# Fitting a minibinder to a Cytophagales PH domain-containing protein

The starting design is a helical minibinder of 84 residues that lays two helices and their neighboring loops against the strands of its target, a PH domain-containing protein from Cytophagales. Every structure and binding outcome here is a computer prediction, not a measurement.

Target sequence: MNQTYTYIFEFRGGTYVSQVLATGLNESVNEWLKVISAQSSEIYQLGATTIKEIEKHLEQPKNREPVLLNNLQNVWFIDIHTKQGLGLVHIVQTVSA

Starting design: SNFLENLILSDEDLNELFDRLILKPAYAEPGAKAIVREYKQAGASKEEFLEHVASRMSERFTDPDEKARAPDGLKLLDEVWDEE

In silico complex, binder last:
Amino acid sequence: MNQTYTYIFEFRGGTYVSQVLATGLNESVNEWLKVISAQSSEIYQLGATTIKEIEKHLEQPKNREPVLLNNLQNVWFIDIHTKQGLGLVHIVQTVSA
Amino acid sequence: SNFLENLILSDEDLNELFDRLILKPAYAEPGAKAIVREYKQAGASKEEFLEHVASRMSERFTDPDEKARAPDGLKLLDEVWDEE
Repeated sequence: MNQTYTYIFEFRGGTYVSQVLATGLNESVNEWLKVISAQSSEIYQLGATTIKEIEKHLEQPKNREPVLLNNLQNVWFIDIHTKQGLGLVHIVQTVSA
Repeated sequence: SNFLENLILSDEDLNELFDRLILKPAYAEPGAKAIVREYKQAGASKEEFLEHVASRMSERFTDPDEKARAPDGLKLLDEVWDEE
């Protein structure tokens, strides 16, 4: 059963929000990477070099592991290390009313 | 060792991670993991890592309340290094 995950990506002063459908948290990271890769120039205005660095960082399994924020439920975080800056990714499992 | 030349993050970005570790409790664990991963990918040994981060935190966190948190921060970095 698919669940909705909201991704809040902050990079170099921009904030970019998207939602993906996935069967679980770890799959949602893969789905988000497809979104960022496919829509970067049109929605996020990210350059090709930046996308390659994001993808390179997330190729390593430990770098793709969402970390639950202390004392919170269903809010996870990923840091993305690039030479163009630190990328911040908040992930929230979103439920329908 | 020249591991410092292999760091991806700028001093400003590293300072943000250390601020998360010391000043932002909800982000302490992901902050520690990000710091450890940065130094590991740069090729630092654990001894080089702990010595360098202790010095860096001492320089950045001079307020008494901040200094009081530094030992817990360093302990978390030590533990996370072994887990990662």

Binder Leu9, Asp13, Glu16 and Leu17 gather around target Leu86. Binder Tyr27 rests against target Leu69, Phe77 and His90, while binder helix 2 runs past target Val67, Asp79, Lys62 and His81.

Each design is made from the parent, meaning the best design so far. Residues belong to the binder unless marked as the target's.

## Helix 2 and the contact loops

Problem: Arg37 lies against target Lys62 and hydrogen-bonds to its backbone, while Glu38 hydrogen-bonds to target His81. Can a design with Arg37Glu and Glu38Gln out-bind the parent?

Solution: No, it is predicted to fall far short, with no reliable pose. Reversing the charge at 37 may be costly, but the two mutations cannot be judged separately.

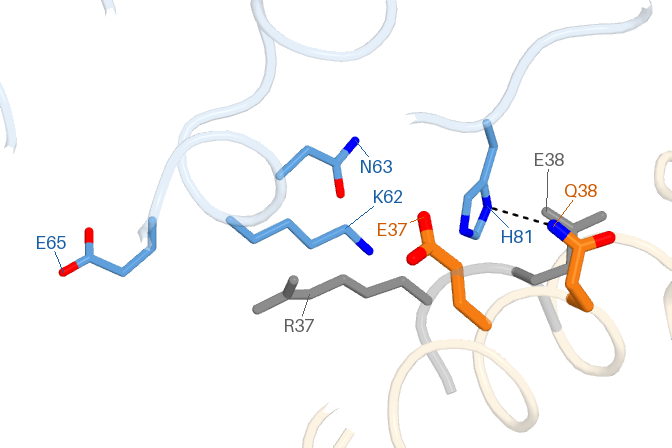
Arg37Glu and Glu38Gln, with old side chains gray, new ones orange, and target Lys62, Asn63, Glu65 and His81 blue. The close-ups each come from a single predicted structure, whose polar contacts are dashed; the description keeps to bonds found in a majority of the models.

Problem: Loop residue Lys24 has no lasting target contact, and Glu29 in helix 2 touches target Val67. How do Lys24Leu and Glu29Ile change affinity?

Solution: They probably lower it greatly, and the modelled pose is uncertain. Both replace a charge with a hydrophobic group, and either could be responsible.

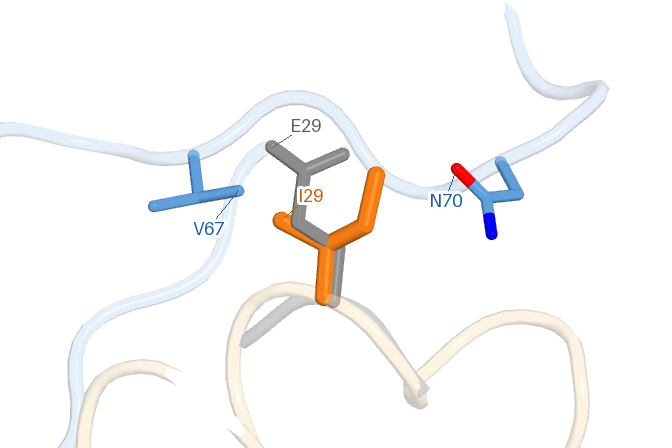
Glu29Ile beside target Val67 and Asn70.

Problem: Glu38 hydrogen-bonds to target His81. Tighter or looser binding after Glu38Tyr?

Solution: Looser, by prediction. No dependable pose emerges, so losing that bond is only a possible cause.

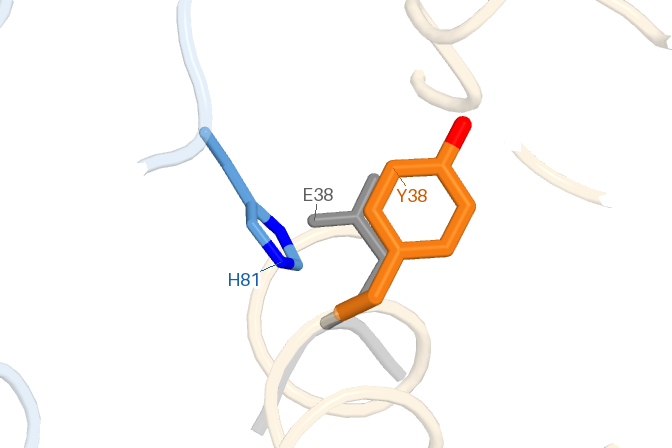
Glu38Tyr beside target His81.

Problem: Loop residue Leu9 nestles against target His81 and Leu86. Would Leu9Phe bind any differently from the parent?

Solution: Yes, it is expected to bind far more weakly. Its placement is unresolved, but the rigid ring may be too bulky for a space that suits leucine.

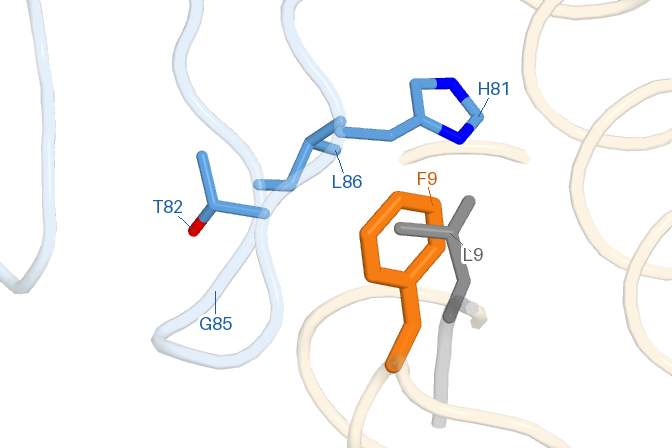
Leu9Phe with target His81, Thr82, Gly85 and Leu86.

## Helix 3 and the face of helix 2

Problem: Ser58 in helix 3 makes no regular contact with the target. Can the Ser58Lys design out-bind the parent?

Solution: Yes, in the prediction it can, and it becomes the parent. Lys58 also stays off the target, so contacts do not explain the gain.

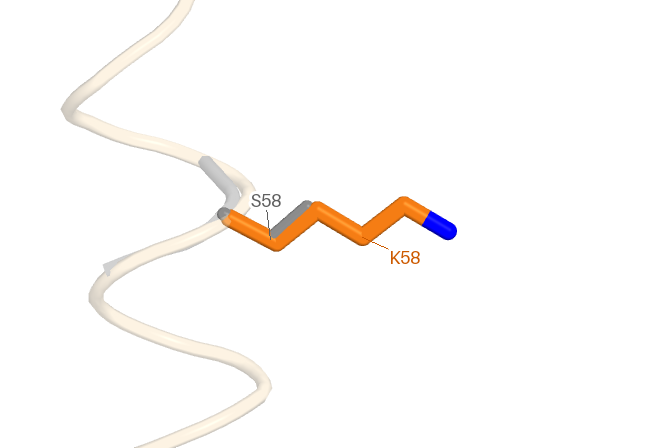
Ser58Lys, with no target residue near enough to draw.

Problem: With Lys58 in place, Glu38 still hydrogen-bonds to target His81. How does Glu38Tyr change affinity here?

Solution: It probably lowers it again, leaving no trustworthy pose. Lys58 evidently does not make this exchange of an acid for a ring favorable.

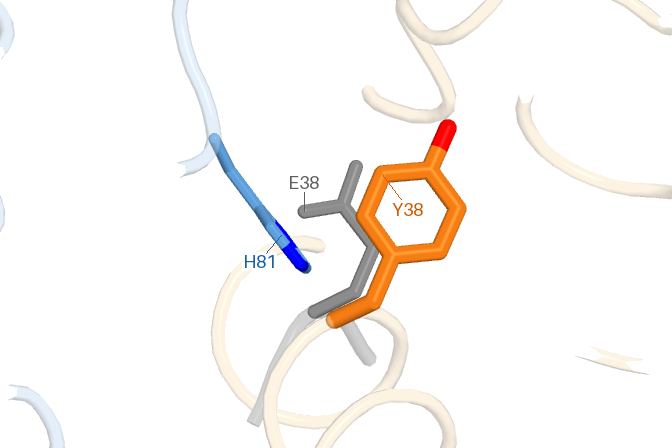
Glu38Tyr and target His81.

Problem: Glu29 leans on target Val67. Tighter or looser binding after Glu29Ile alone?

Solution: Tighter, as computed, and the mutation is kept. Ile29 still meets target Val67, now joined by binder Lys33. A branched hydrocarbon plausibly suits valine better than an acid does. This points to Lys24Leu as the trouble in the earlier pair, although that design also lacked Lys58.

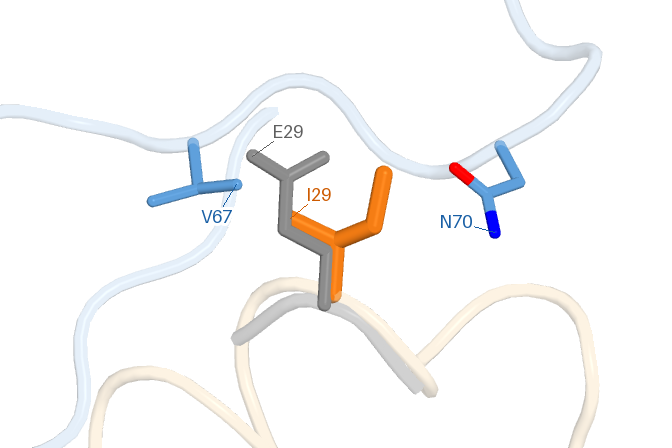
Glu29Ile with target Val67 and Asn70.

## Helix 1 and its flanking loops

Problem: Loop residue Ile8 touches target His81, Thr82 and Lys83. Arg20 in helix 1 rests on target Phe77 and forms a salt bridge with target Asp79. Would Ile8Met with Arg20Pro alter binding?

Solution: Yes, predicted binding is much weaker, with no settled pose. Proline lacks a backbone hydrogen-bond donor and may disrupt the helix, though Met8 could also contribute.

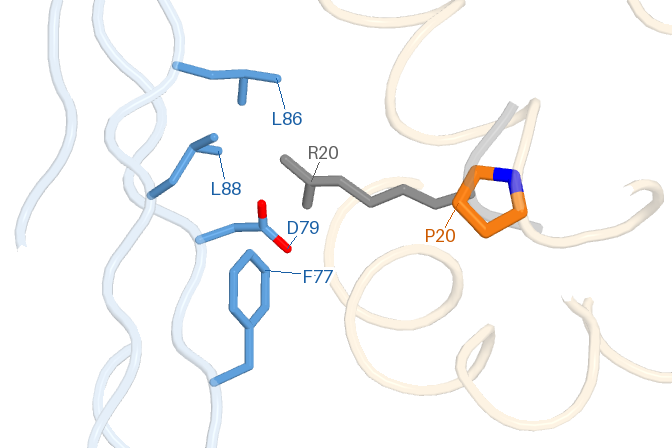
Arg20Pro overlaid on the parent's pose, with target Phe77, Asp79, Leu86 and Leu88.

Problem: Ile22 in helix 1 has no consistent target partner. Can the Ile22Val design out-bind the parent?

Solution: Yes, it is predicted to, and Val22 carries forward. It has no partner either, but Glu38 now sits snugly against target His81. The smaller side chain may subtly shift how the helices settle.

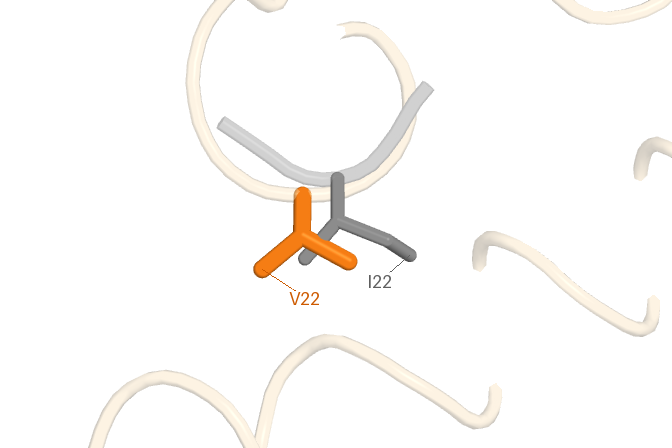
Ile22Val, with no target residue in drawing range.

Problem: Ile8 touches target His81 through Lys83, and Arg20 meets target Phe77 and Asp79. Tyr27 covers target Leu69 and Phe77 and hydrogen-bonds to target His90, while Arg37 engages target Lys62 and Glu65. How do Ile8Trp, Arg20Lys, Tyr27Asn and Arg37Gln together change affinity?

Solution: They probably lower it sharply, and no clear pose results. Losing the ring at 27 and the charge at 37 are plausible causes, but this design isolates neither.

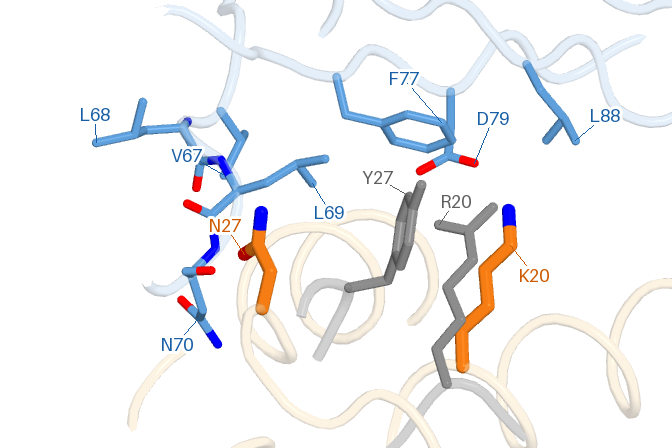
Arg20Lys and Tyr27Asn overlaid on the parent's pose, near target Leu69, Asn70, Phe77 and Asp79.

## The end of helix 2 and the supporting helices

Problem: Glu38 touches and hydrogen-bonds to target His81. Lys40 in helix 2, Asp63 in a loop and Trp81 in helix 4 lack stable target contacts. Tighter or looser binding after Glu38Tyr, Lys40Ala, Asp63Glu and Trp81Phe?

Solution: Tighter, as modelled, and all four enter the parent. Tyr38 lies against target His81 without the hydrogen bond, and Ile8 leaves that histidine. Ile29 reaches target Asn70, Gln41 hydrogen-bonds to target Asn63, and Glu84 forms a salt bridge with target Lys62. Since Glu38Tyr alone lost twice, its effect may depend on the accompanying or intervening mutations, or the other three may outweigh its cost.

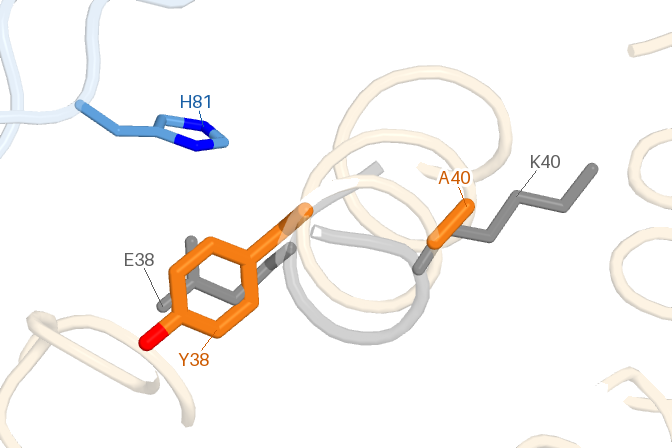
Glu38Tyr and Lys40Ala with target His81.

Problem: Arg56 in helix 3 has no lasting hold on the target. Would Arg56Ile bind any differently from the parent?

Solution: Yes, more weakly in the prediction. Ile56 remains off the interface, yet Ile8 trades target Thr82 and Lys83 for contact and a backbone hydrogen bond with target His81, which Leu9 loses. Arg37 gains a salt bridge to target Asp79. The cost seems indirect, perhaps arising in the shifted loop.

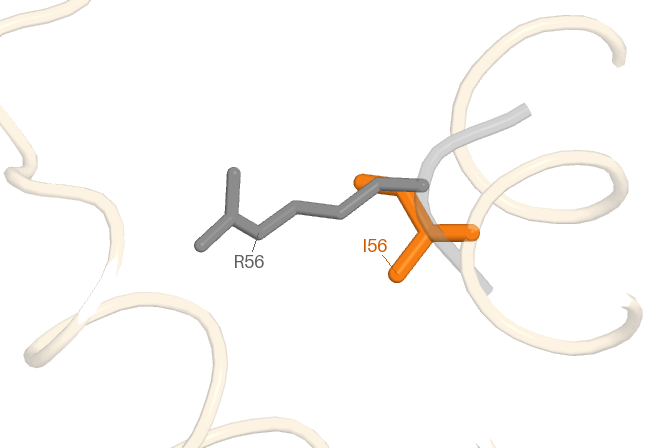
Arg56Ile, with no target residue close enough to show.

Problem: Arg37 lies along target Lys62, hydrogen-bonds to its backbone and pairs with target Glu65. Can the Arg37Gln design out-bind the parent?

Solution: No, its computed binding falls short. Gln37 still touches target Lys62, but the hydrogen bond and salt bridge vanish. Lys33 also loses its bridge to target Glu65, although binder Glu84 no longer crowds that like charge. Arginine's reach and positive charge probably both matter.

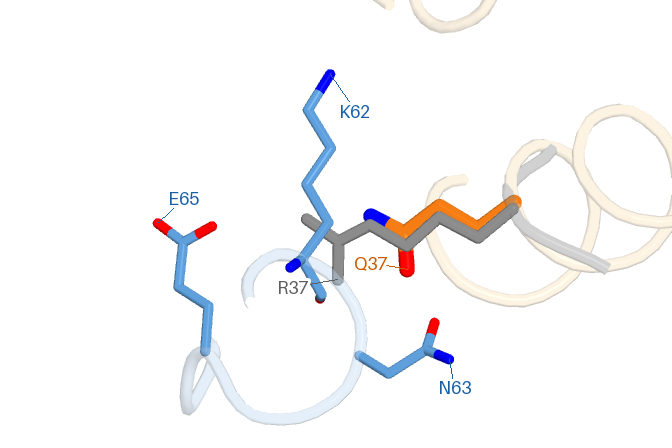
Arg37Gln with target Lys62, Asn63 and Glu65.

## The loops and the start of helix 2

Problem: Ile8 rests against target Thr82 and Lys83. How does Ile8Leu change affinity?

Solution: It probably lowers it greatly. Leu8 only grazes target Lys83. The two side chains are equal in size, so isoleucine's branching near the backbone likely matters for the fit.

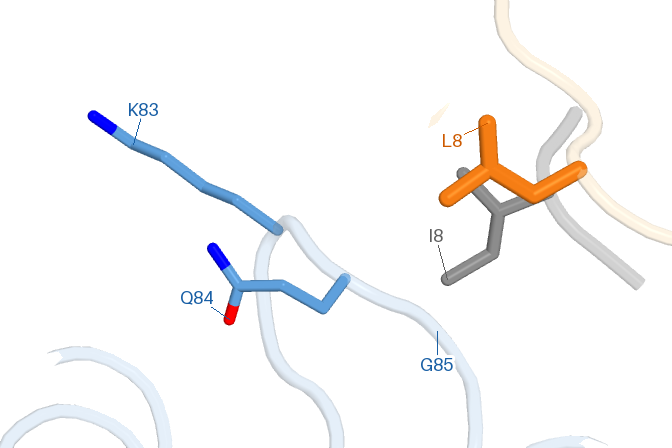
Ile8Leu near target Lys83, Gln84 and Gly85, with the parent overlaid on the new pose.

Problem: Neither loop residue Lys24 nor Asp72 in helix 4 regularly touches the target. Tighter or looser binding after Lys24Asp and Asp72Glu?

Solution: Tighter, by prediction, and both are kept, though neither gains a partner. Ile8 regains target His81, Asp13 hydrogen-bonds to the backbone of target Leu86, and Glu16 meets target Leu88. Meanwhile, Arg20 releases target Phe77 and Asp79, and Pro25 loses its backbone hydrogen bond to target Asn70. The pair may reseat the binder, but neither mutation earns sole credit.

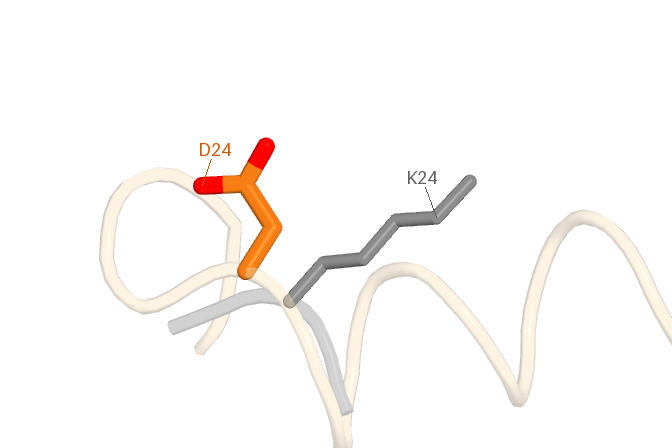
Lys24Asp, with no target residue near enough to appear.

Problem: Pro30 in helix 2 fits against target Val67, Leu69 and Phe77, and Tyr38 against target His81. Would Pro30His with Tyr38Met alter binding?

Solution: Yes, expected binding is far weaker, with no convincing pose. A larger, polar histidine may fit this hydrophobic patch poorly, though Met38 may share the blame.

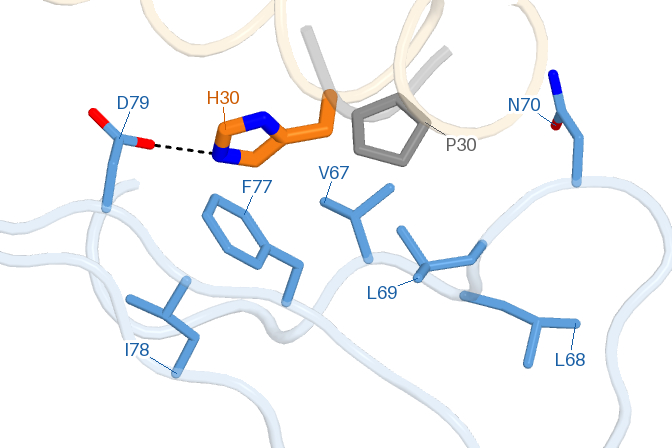
Pro30His near target Val67, Leu69, Phe77 and Asp79.

## The whole interface

The best design carries Ile22Val, Lys24Asp, Glu29Ile, Glu38Tyr, Lys40Ala, Ser58Lys, Asp63Glu, Asp72Glu and Trp81Phe. It is predicted to bind far better than the start, with a confidently modelled interface.

Final design: SNFLENLILSDEDLNELFDRLVLDPAYAIPGAKAIVRYYAQAGASKEEFLEHVASRMKERFTEPDEKARAPEGLKLLDEVFDEE

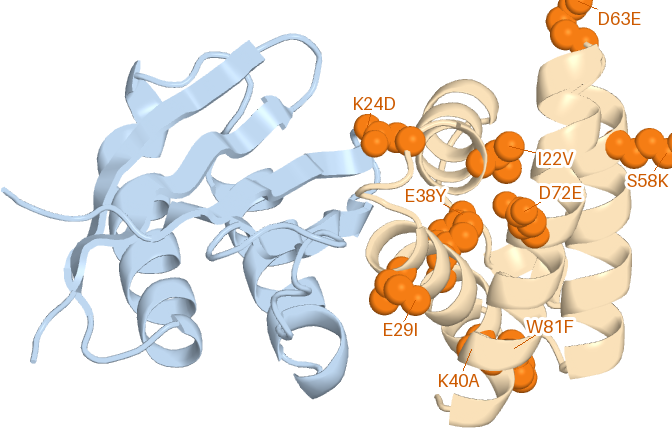
The final complex, with the target pale blue, the binder pale orange and side chains that differ from the start as orange spheres.

The predictions favor closely fitted aliphatic side chains near target His81, Thr82 and Leu86: isoleucine at 8 and leucine at 9, supported by Asp13, Glu16 and Leu17. Across target Val67, Leu69, Asn70, Phe77 and His90, they favor hydrophobic Ile29 and retain aromatic Tyr27, compact Pro30 and the backbone hydrogen bond of Ala26, though these last three are never varied alone.

Near target Lys62 and Glu65, they favor long, positive Arg37, accompanied by Lys33 and by polar contacts from Gln41 and Glu84. Tyrosine at 38 succeeds only in combination, and the salt bridge from Arg20 appears dispensable.

The predictions argue against changing the branching at 8, placing a ring at 9 or removing the positive charge at 37 and, less certainly, against proline in helix 1 or histidine at 30. Even away from the interface, they favor keeping a charged side chain over a hydrophobic one at 56, and probably at 24.